# Nanobody substitutions at the trigger factor interface

The target was trigger factor from the Microgenomates group.

Target sequence: MIKSSPQLSSLNKLPNGTIELSLTVRWSDIQKGYEKEVTEAIANAELPGFRKGKAPRNLVEAKLDKSHLYSHAVQHLLPEAYAAAVKTHNLKPVLYPQIKILKGQENQDWEFQAITCEAPSVILPEKLSSDLNTLRQKSQVKIPDLLVEEEANHRLASLAENITKLGLTSKQYLASKKLTPESLKAQISQNSRTDLETEFTLLHLQSVQKLPDRKSTLDFLQKLV

Starting nanobody, numbered sequentially along the chain: QVQLVETGGGLVQPGGSLRLSCTASGFAFGFVNMNWVRQAPGKGLEWLSLISWGGDKTSYADSVKGRFTISRDNAKNTLYLQMNSLQPDDTAVYFCARSRYALPYPDPRRLDHWGQGTQVTVSS

Folding the sequences together gives this model.
Amino acid sequence: MIKSSPQLSSLNKLPNGTIELSLTVRWSDIQKGYEKEVTEAIANAELPGFRKGKAPRNLVEAKLDKSHLYSHAVQHLLPEAYAAAVKTHNLKPVLYPQIKILKGQENQDWEFQAITCEAPSVILPEKLSSDLNTLRQKSQVKIPDLLVEEEANHRLASLAENITKLGLTSKQYLASKKLTPESLKAQISQNSRTDLETEFTLLHLQSVQKLPDRKSTLDFLQKLV
Amino acid sequence: QVQLVETGGGLVQPGGSLRLSCTASGFAFGFVNMNWVRQAPGKGLEWLSLISWGGDKTSYADSVKGRFTISRDNAKNTLYLQMNSLQPDDTAVYFCARSRYALPYPDPRRLDHWGQGTQVTVSS
């Protein structure tokens, strides 16, 4: 803890595994970042009547989008604020955070919400099964909703690319499968959750059995009678 | 729009060294794990190295361990690969790539964006 500033971050854990972090970026740090952006702009400016880097600040700054420069300065400060919050709250995020601006007014501290989740804990059954579906069903593993959503969105994006390669529209594909957008999303989400449960269970089994990889872990399961 | 631009490739003699750079834009570079991957002529993709978003954890493929060093400068949105003791079989196009997830996840589909690549040729 380098700075003793109170409440630069606060943590809220939701029942579905979502982690919400509130982050504060001090205006003084934002202004320092802005000044760096203006200094860079002056150094690179080529205005009529001046050598490169020699234009007066007021002329260079007048041509800049100040709102954009403040946002750009914050872009570099946010990862540090997030890292500090992760350390302060002893978190191990499995997803890169989704960032929302809560307050972003000039001459005030800016406030953000970082949304993420952690890897699920896994409890294996007393008797392990060589059947992966049975192993998954008998294990206690709760996948955070955000992780299911991220996997489902990835699968939807891959499907959309494949549909386009076939020369179809999304509507044509859905009609041919007798699906709605909602029922397709629900199906992919459920499959994503089931697959993630299996993969985190295998990863945990690999760890407790000190096996080198996924294949070795599957081989270990196959030897069970 | 996410952009990754690799530079620093070139022709080098066996035993030589090169330093590759990857400049990132269009995303919050300091939040994401980054990787180096290469593709030799007529071969598939080979994962080489990963560095965590804070830079405190690294991992390497056995083929490059001890010879290559991954690093990053989050203030400059830049990823680096220092390559030493280069041999002709290191000849490849080298790509930087962004990890999809924050942790090392054993899934080949982990990488979601790739650069254009930079050619490294090791020849006498």

All structures and binding outcomes here were predicted by computation, not measured.

## Candidate 1: p.Ser99Leu + p.Arg100Ser

In the binder's CDR3, Ser99 made a backbone hydrogen bond to target Tyr96, while Arg100 formed a salt bridge with target Glu151 and a hydrogen bond to His154. Predicted binding was weaker than for the starting design. No reliable complex emerged, but removing a positive charge beside a glutamate was a plausible cost.

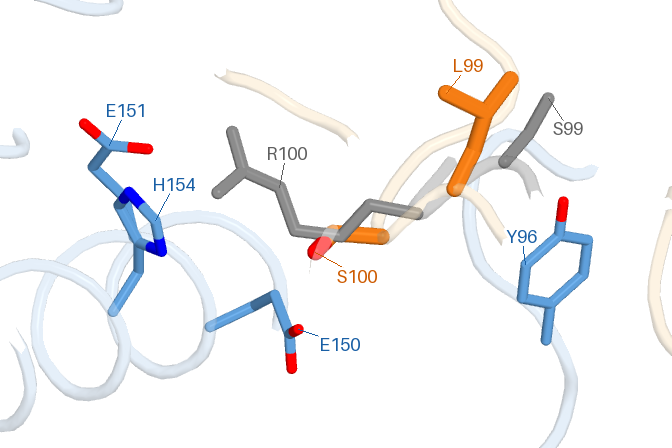
Close-up of p.Ser99Leu + p.Arg100Ser, with old side chains gray, new ones orange, and target Tyr96, Glu150, Glu151 and His154 blue. In every panel, a dashed line is a polar contact in that particular model; the description keeps to bonds found in a majority of the models.

## Candidate 2: p.Ala102Gly

Binder Ala102, in CDR3, paired its backbone with that of target Val94 and touched Val94 and Leu95. Glycine brought a predicted loss. The binding geometry was uncertain, though losing the methyl group may have reduced hydrophobic contact and loosened the loop.

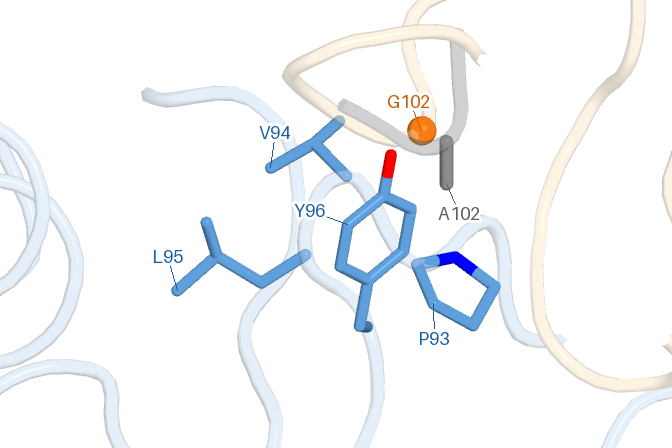
The p.Ala102Gly site beside target Pro93, Val94, Leu95 and Tyr96.

## Candidate 3: p.Phe31Arg + p.Ala102Ser

Binder Phe31, in CDR1, rested against target Leu78, Pro79, Tyr82, Pro97 and Ile99, and binder Ala102 lay along target Val94 and Leu95. This candidate was expected to be a weaker binder, so the starting design stayed. It could not be placed confidently on the target. Both substitutions introduced polar groups at hydrophobic contacts, and their effects could not be separated.

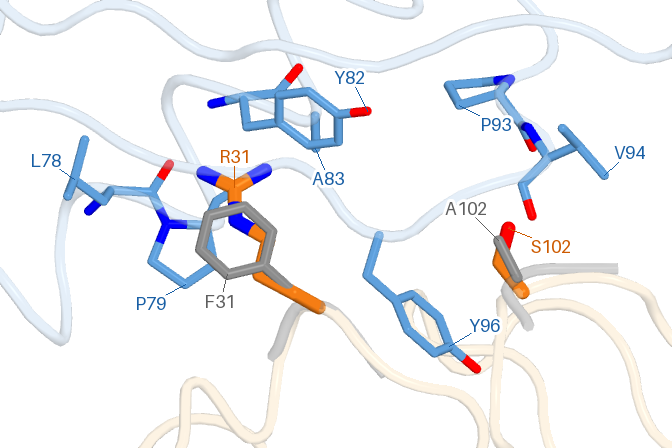
The p.Phe31Arg + p.Ala102Ser variant laid onto the earlier pose, near target Pro79, Tyr82 and Val94.

## Candidate 4: p.Arg109Tyr + p.Arg110Tyr

Neither of these arginines in the binder's CDR3 had a persistent target contact. Replacing them produced a large predicted gain, and this became the best design so far.

Both tyrosines hydrogen-bonded to target Glu199. Binder Tyr109 also leaned on target Glu199 and Arg214, and binder Tyr110 on target Leu203. Nearby, binder Asp107 gained a hydrogen bond to the backbone of target Arg214. Tyrosine probably suited this helical surface by offering both a broad ring and a hydroxyl group, although the gain belonged to the pair.

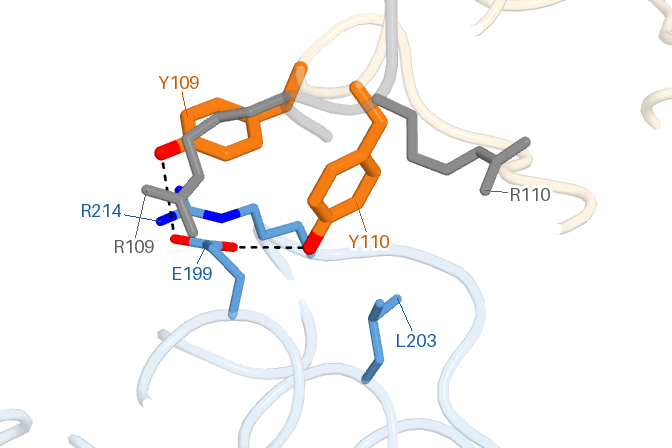
The p.Arg109Tyr + p.Arg110Tyr sites with target Glu199, Leu203 and Arg214, the old binder laid onto the new pose.

## Candidate 5: p.Tyr109Glu

Binder Tyr109 contacted target Glu199 and Arg214. With glutamate in its place, predicted binding was greatly reduced. The new residue found no lasting partner, and the binder also lost the contacts from Tyr105 to target Leu203 and from Asp107 to target Arg214. Losing the ring likely mattered, perhaps compounded by repulsion from target Glu199.

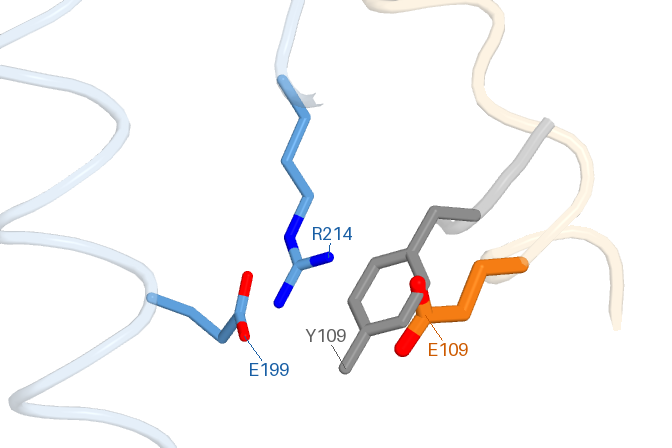
The p.Tyr109Glu substitution near target Glu199 and Arg214.

## Candidate 6: p.Tyr105Leu

Binder Tyr105, in CDR3, sat against target Leu203. Predicted binding was much stronger with leucine, which was carried forward alongside Tyr109 and Tyr110. Leucine touched the same target residue, while binder Tyr109 lost its hydrogen bond to target Glu199. A smaller aliphatic side chain may have fitted better, but the contacts did not explain so large a gain.

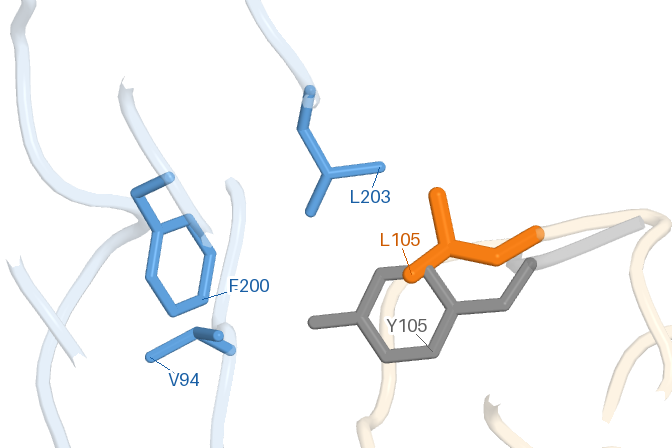
The p.Tyr105Leu site among target Val94, Phe200 and Leu203.

## Candidate 7: p.Ala102Leu + p.Asp107Gln

In the best design so far, binder Ala102 touched target Pro93, Val94 and Tyr96, and binder Asp107 hydrogen-bonded to the backbone of target Arg214. The pair of substitutions caused a large predicted loss.

Binder Leu102 kept the backbone pairing with target Val94, but binder Gln107 had no stable contact, and the backbone bonds from binder Asn33 and Ser99 to target Tyr96 disappeared. Crowding at position 102, loss of the aspartate's bond, or both could have been responsible.

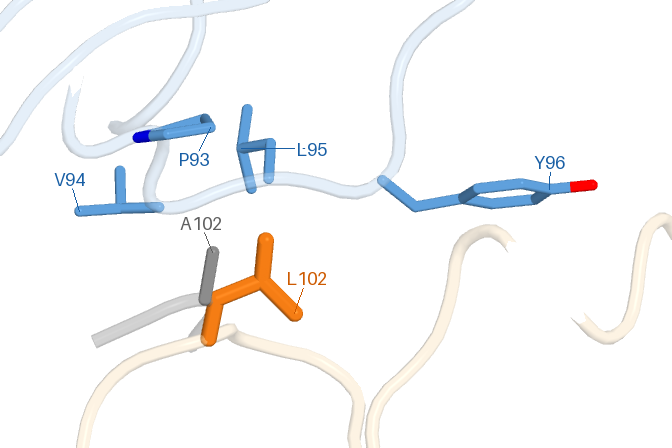
Close-up of p.Ala102Leu against target Pro93, Val94, Leu95 and Tyr96.

## Candidate 8: p.Val32Tyr + p.Leu103Thr

Binder Val32, in CDR1, contacted target Tyr96, and binder Leu103, in CDR3, contacted target Val94 and Ala119. The result was expected to be a much weaker binder.

Both new residues kept those partners, and the threonine added contact with target Phe200 and a hydrogen bond to the Pro93 backbone. However, binder Leu105 left target Leu203, and binder Asp107 lost its bond to target Arg214. The local additions apparently came at a cost farther along CDR3, though neither substitution was tested alone.

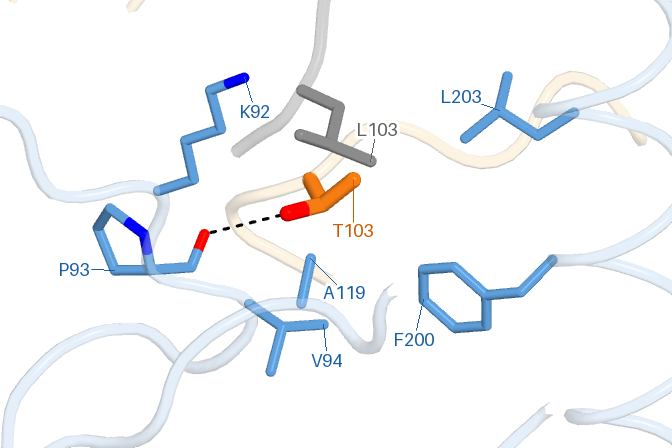
The p.Leu103Thr site with target Pro93, Val94, Ala119 and Phe200.

## Candidate 9: p.Val32Asp

Binder Val32 offered target Tyr96 a small hydrophobic surface. Predicted binding was sharply reduced by aspartate. The new side chain only grazed that tyrosine, and binder Trp53 lost contact with target Ala83. A carboxylate, which is costly to take out of water, was probably a poor neighbor for the aromatic ring.

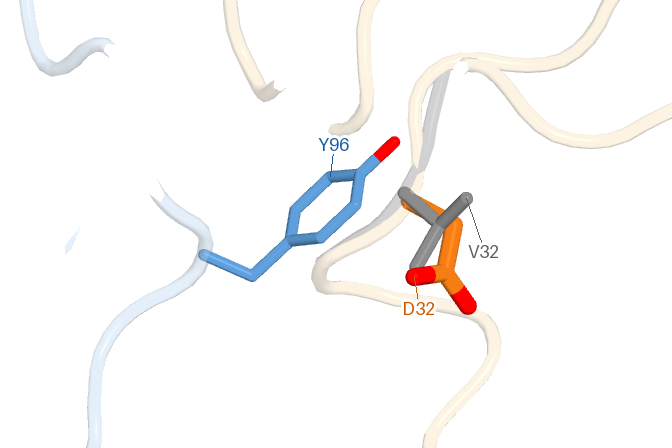
The p.Val32Asp substitution beside target Tyr96.

## Candidate 10: p.Phe31Trp

Binder Phe31 still covered the target patch of Leu78, Pro79, Tyr82, Pro97 and Ile99. Tryptophan left predicted binding essentially unchanged and was not kept. It touched the same residues, with a mixture of contacts gained and lost in CDR3. The patch seemed to accept a larger ring without rewarding it.

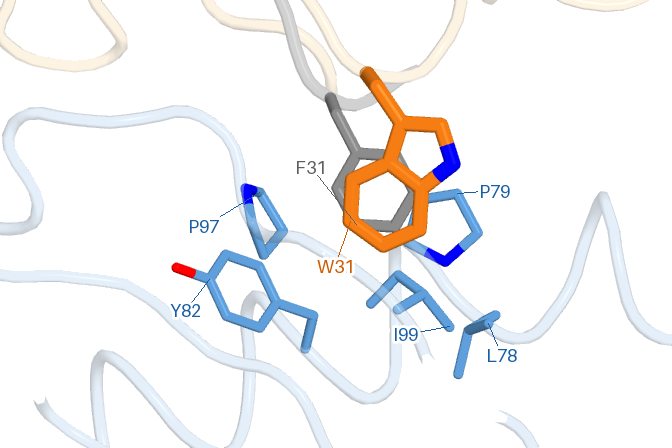
Close-up of p.Phe31Trp with target Leu78, Pro79, Tyr82, Pro97 and Ile99.

## Candidate 11: p.Ala102Phe

Binder Ala102 nestled against target Pro93, Val94 and Tyr96, held by backbone pairing with Val94. A large predicted loss followed the substitution. No dependable structure was obtained, but the closely paired backbones probably left little room for a phenyl ring. Together with the glycine result, this suggested a narrow size preference.

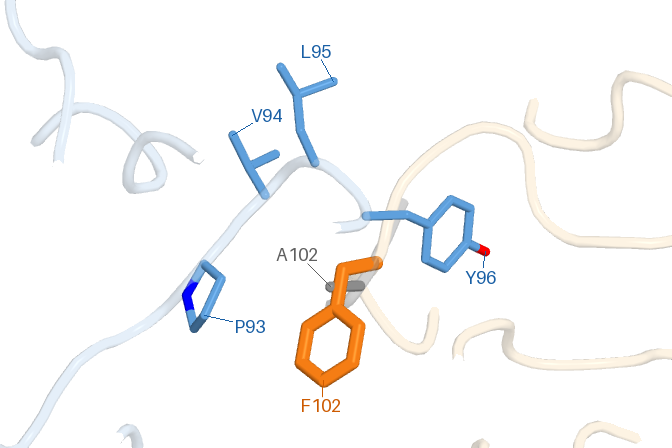
The p.Ala102Phe site alongside target Pro93, Val94, Leu95 and Tyr96.

## Candidate 12: p.Ser99Met + p.Asp107Gln

Binder Ser99 bonded through its backbone to target Tyr96, and binder Asp107 bonded to the backbone of target Arg214. Predicted binding was much weaker after both were replaced.

Methionine preserved the backbone bond, whereas glutamine scarcely reached target Arg214. Binder Tyr101 also traded target Val94 and Phe200 for Leu95 and Leu147. Both candidates containing p.Asp107Gln fared badly, which cast suspicion on that substitution without isolating it.

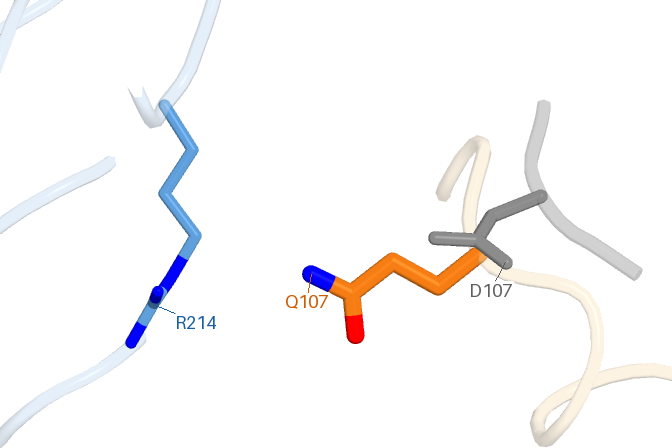
The p.Asp107Gln site near target Arg214, with the old binder laid onto the new pose.

## Candidate 13: p.Phe31Arg + p.Gly54Ile

Binder Phe31 occupied the hydrophobic patch around target Pro79 and Tyr82, while binder Gly54, in CDR2, made no consistent contact. Predicted binding was improved, and both substitutions joined the best design so far.

Binder Arg31 only brushed target Tyr96, but binder Ile54 settled against target Pro79 and Ala83. Binder Trp53 gave up target Ala83 and gained Pro79 and Tyr96. CDR2 thus appeared to take over part of the patch vacated by phenylalanine. That could explain why arginine was tolerated here, whereas candidate 3 lacked the isoleucine and also altered binder Ala102. It did not show that arginine itself helped.

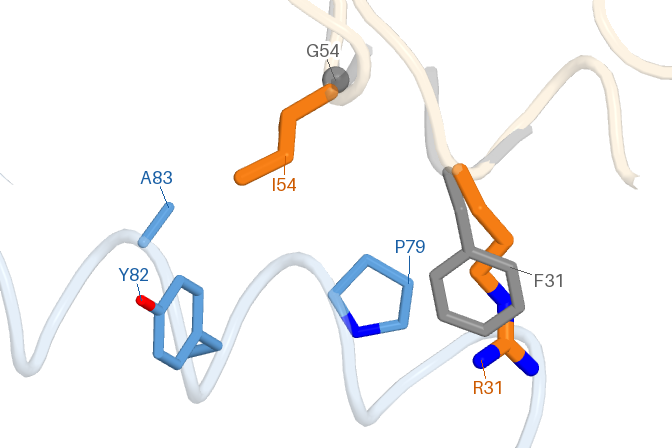
The p.Phe31Arg + p.Gly54Ile sites with target Pro79, Tyr82 and Ala83, the old binder laid onto the new pose.

## Candidate 14: p.Leu103Gly + p.Tyr109Ser

Binder Leu103 now made backbone hydrogen bonds with target Pro93 and Val94 and rested on Val94. Binder Tyr109 touched target Glu199 and Arg214 and was again hydrogen-bonded to the glutamate. Shrinking both side chains gave a large predicted loss.

Glycine retained only the backbone bond to target Val94, and serine made no sustained contact. Binder Asp107 also lost its bond to target Arg214. The substitutions probably stripped contact surface from separate parts of CDR3, with the share of each unknown.

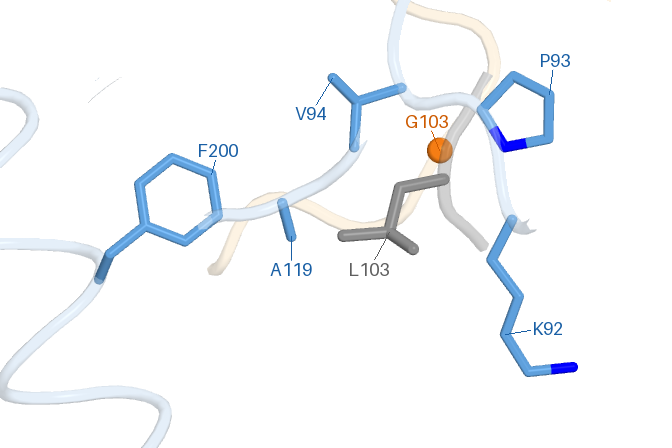
Close-up of p.Leu103Gly with target Lys92, Pro93, Val94, Ala119 and Phe200.

## Candidate 15: p.Tyr109Trp

Binder Tyr109 lay against target Glu199 and Arg214, donating a hydrogen bond to the former. Predicted binding was about the same with tryptophan, so tyrosine stayed. Tryptophan maintained both that bond and the arginine contact, although binder Tyr101 lost its bond to target Glu151. Either aromatic hydrogen-bond donor seemed to suit the position.

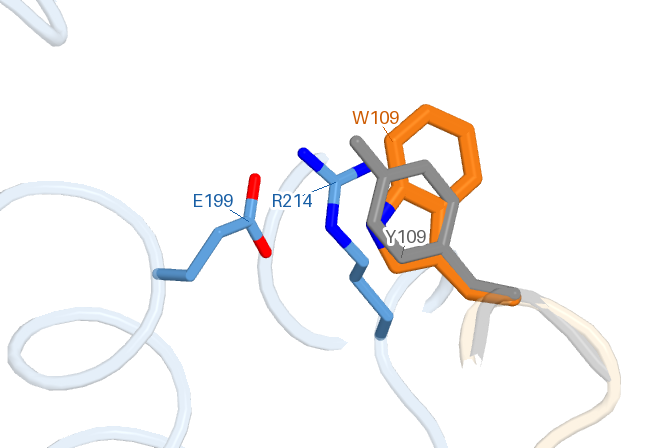
The p.Tyr109Trp substitution beside target Glu199 and Arg214.

## The final design and what the predictions favored

Candidate 13 was best overall, carrying p.Phe31Arg + p.Gly54Ile + p.Tyr105Leu + p.Arg109Tyr + p.Arg110Tyr. It was expected to be a much stronger binder than the starting design, and its interface was confidently modelled.

Final sequence: QVQLVETGGGLVQPGGSLRLSCTASGFAFGRVNMNWVRQAPGKGLEWLSLISWIGDKTSYADSVKGRFTISRDNAKNTLYLQMNSLQPDDTAVYFCARSRYALPLPDPYYLDHWGQGTQVTVSS

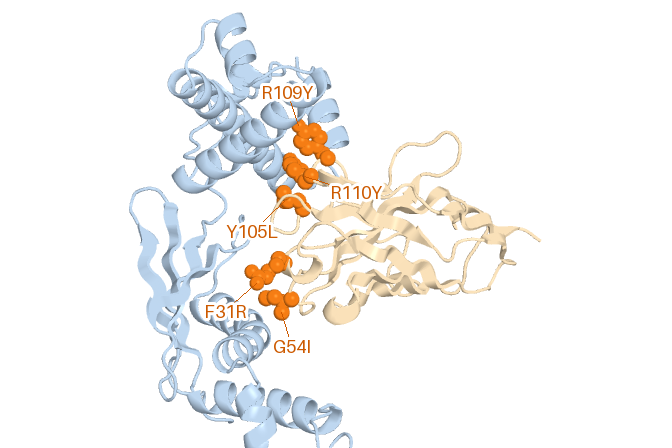
The whole final complex, with the target pale blue, the binder pale orange and side chains differing from the start as orange spheres.

Along the target loop from Pro93 to Tyr96, the predictions favored backbone hydrogen bonds from binder Asn33, Ser99, Tyr101, Ala102 and Leu103, with alanine at 102 and aliphatic side chains at 32 and 103. The target patch around Pro79 and Tyr82 favored hydrophobic cover, from either an aromatic at binder position 31 or Ile54 beside Trp53.

Elsewhere, the favored design placed a positive charge, binder Arg100, at target Glu150 and Glu151. Against target Glu199, Leu203 and Arg214, the preferred binder residues were leucine at 105, aspartate at 107, tyrosine or tryptophan at 109 and tyrosine at 110.

The predictions argued against acidic residues at binder positions 32 and 109, and against glycine or bulky side chains at 102. On the less certain evidence of paired substitutions, they also disfavored replacing binder Ser99, Arg100, Leu103 or Asp107.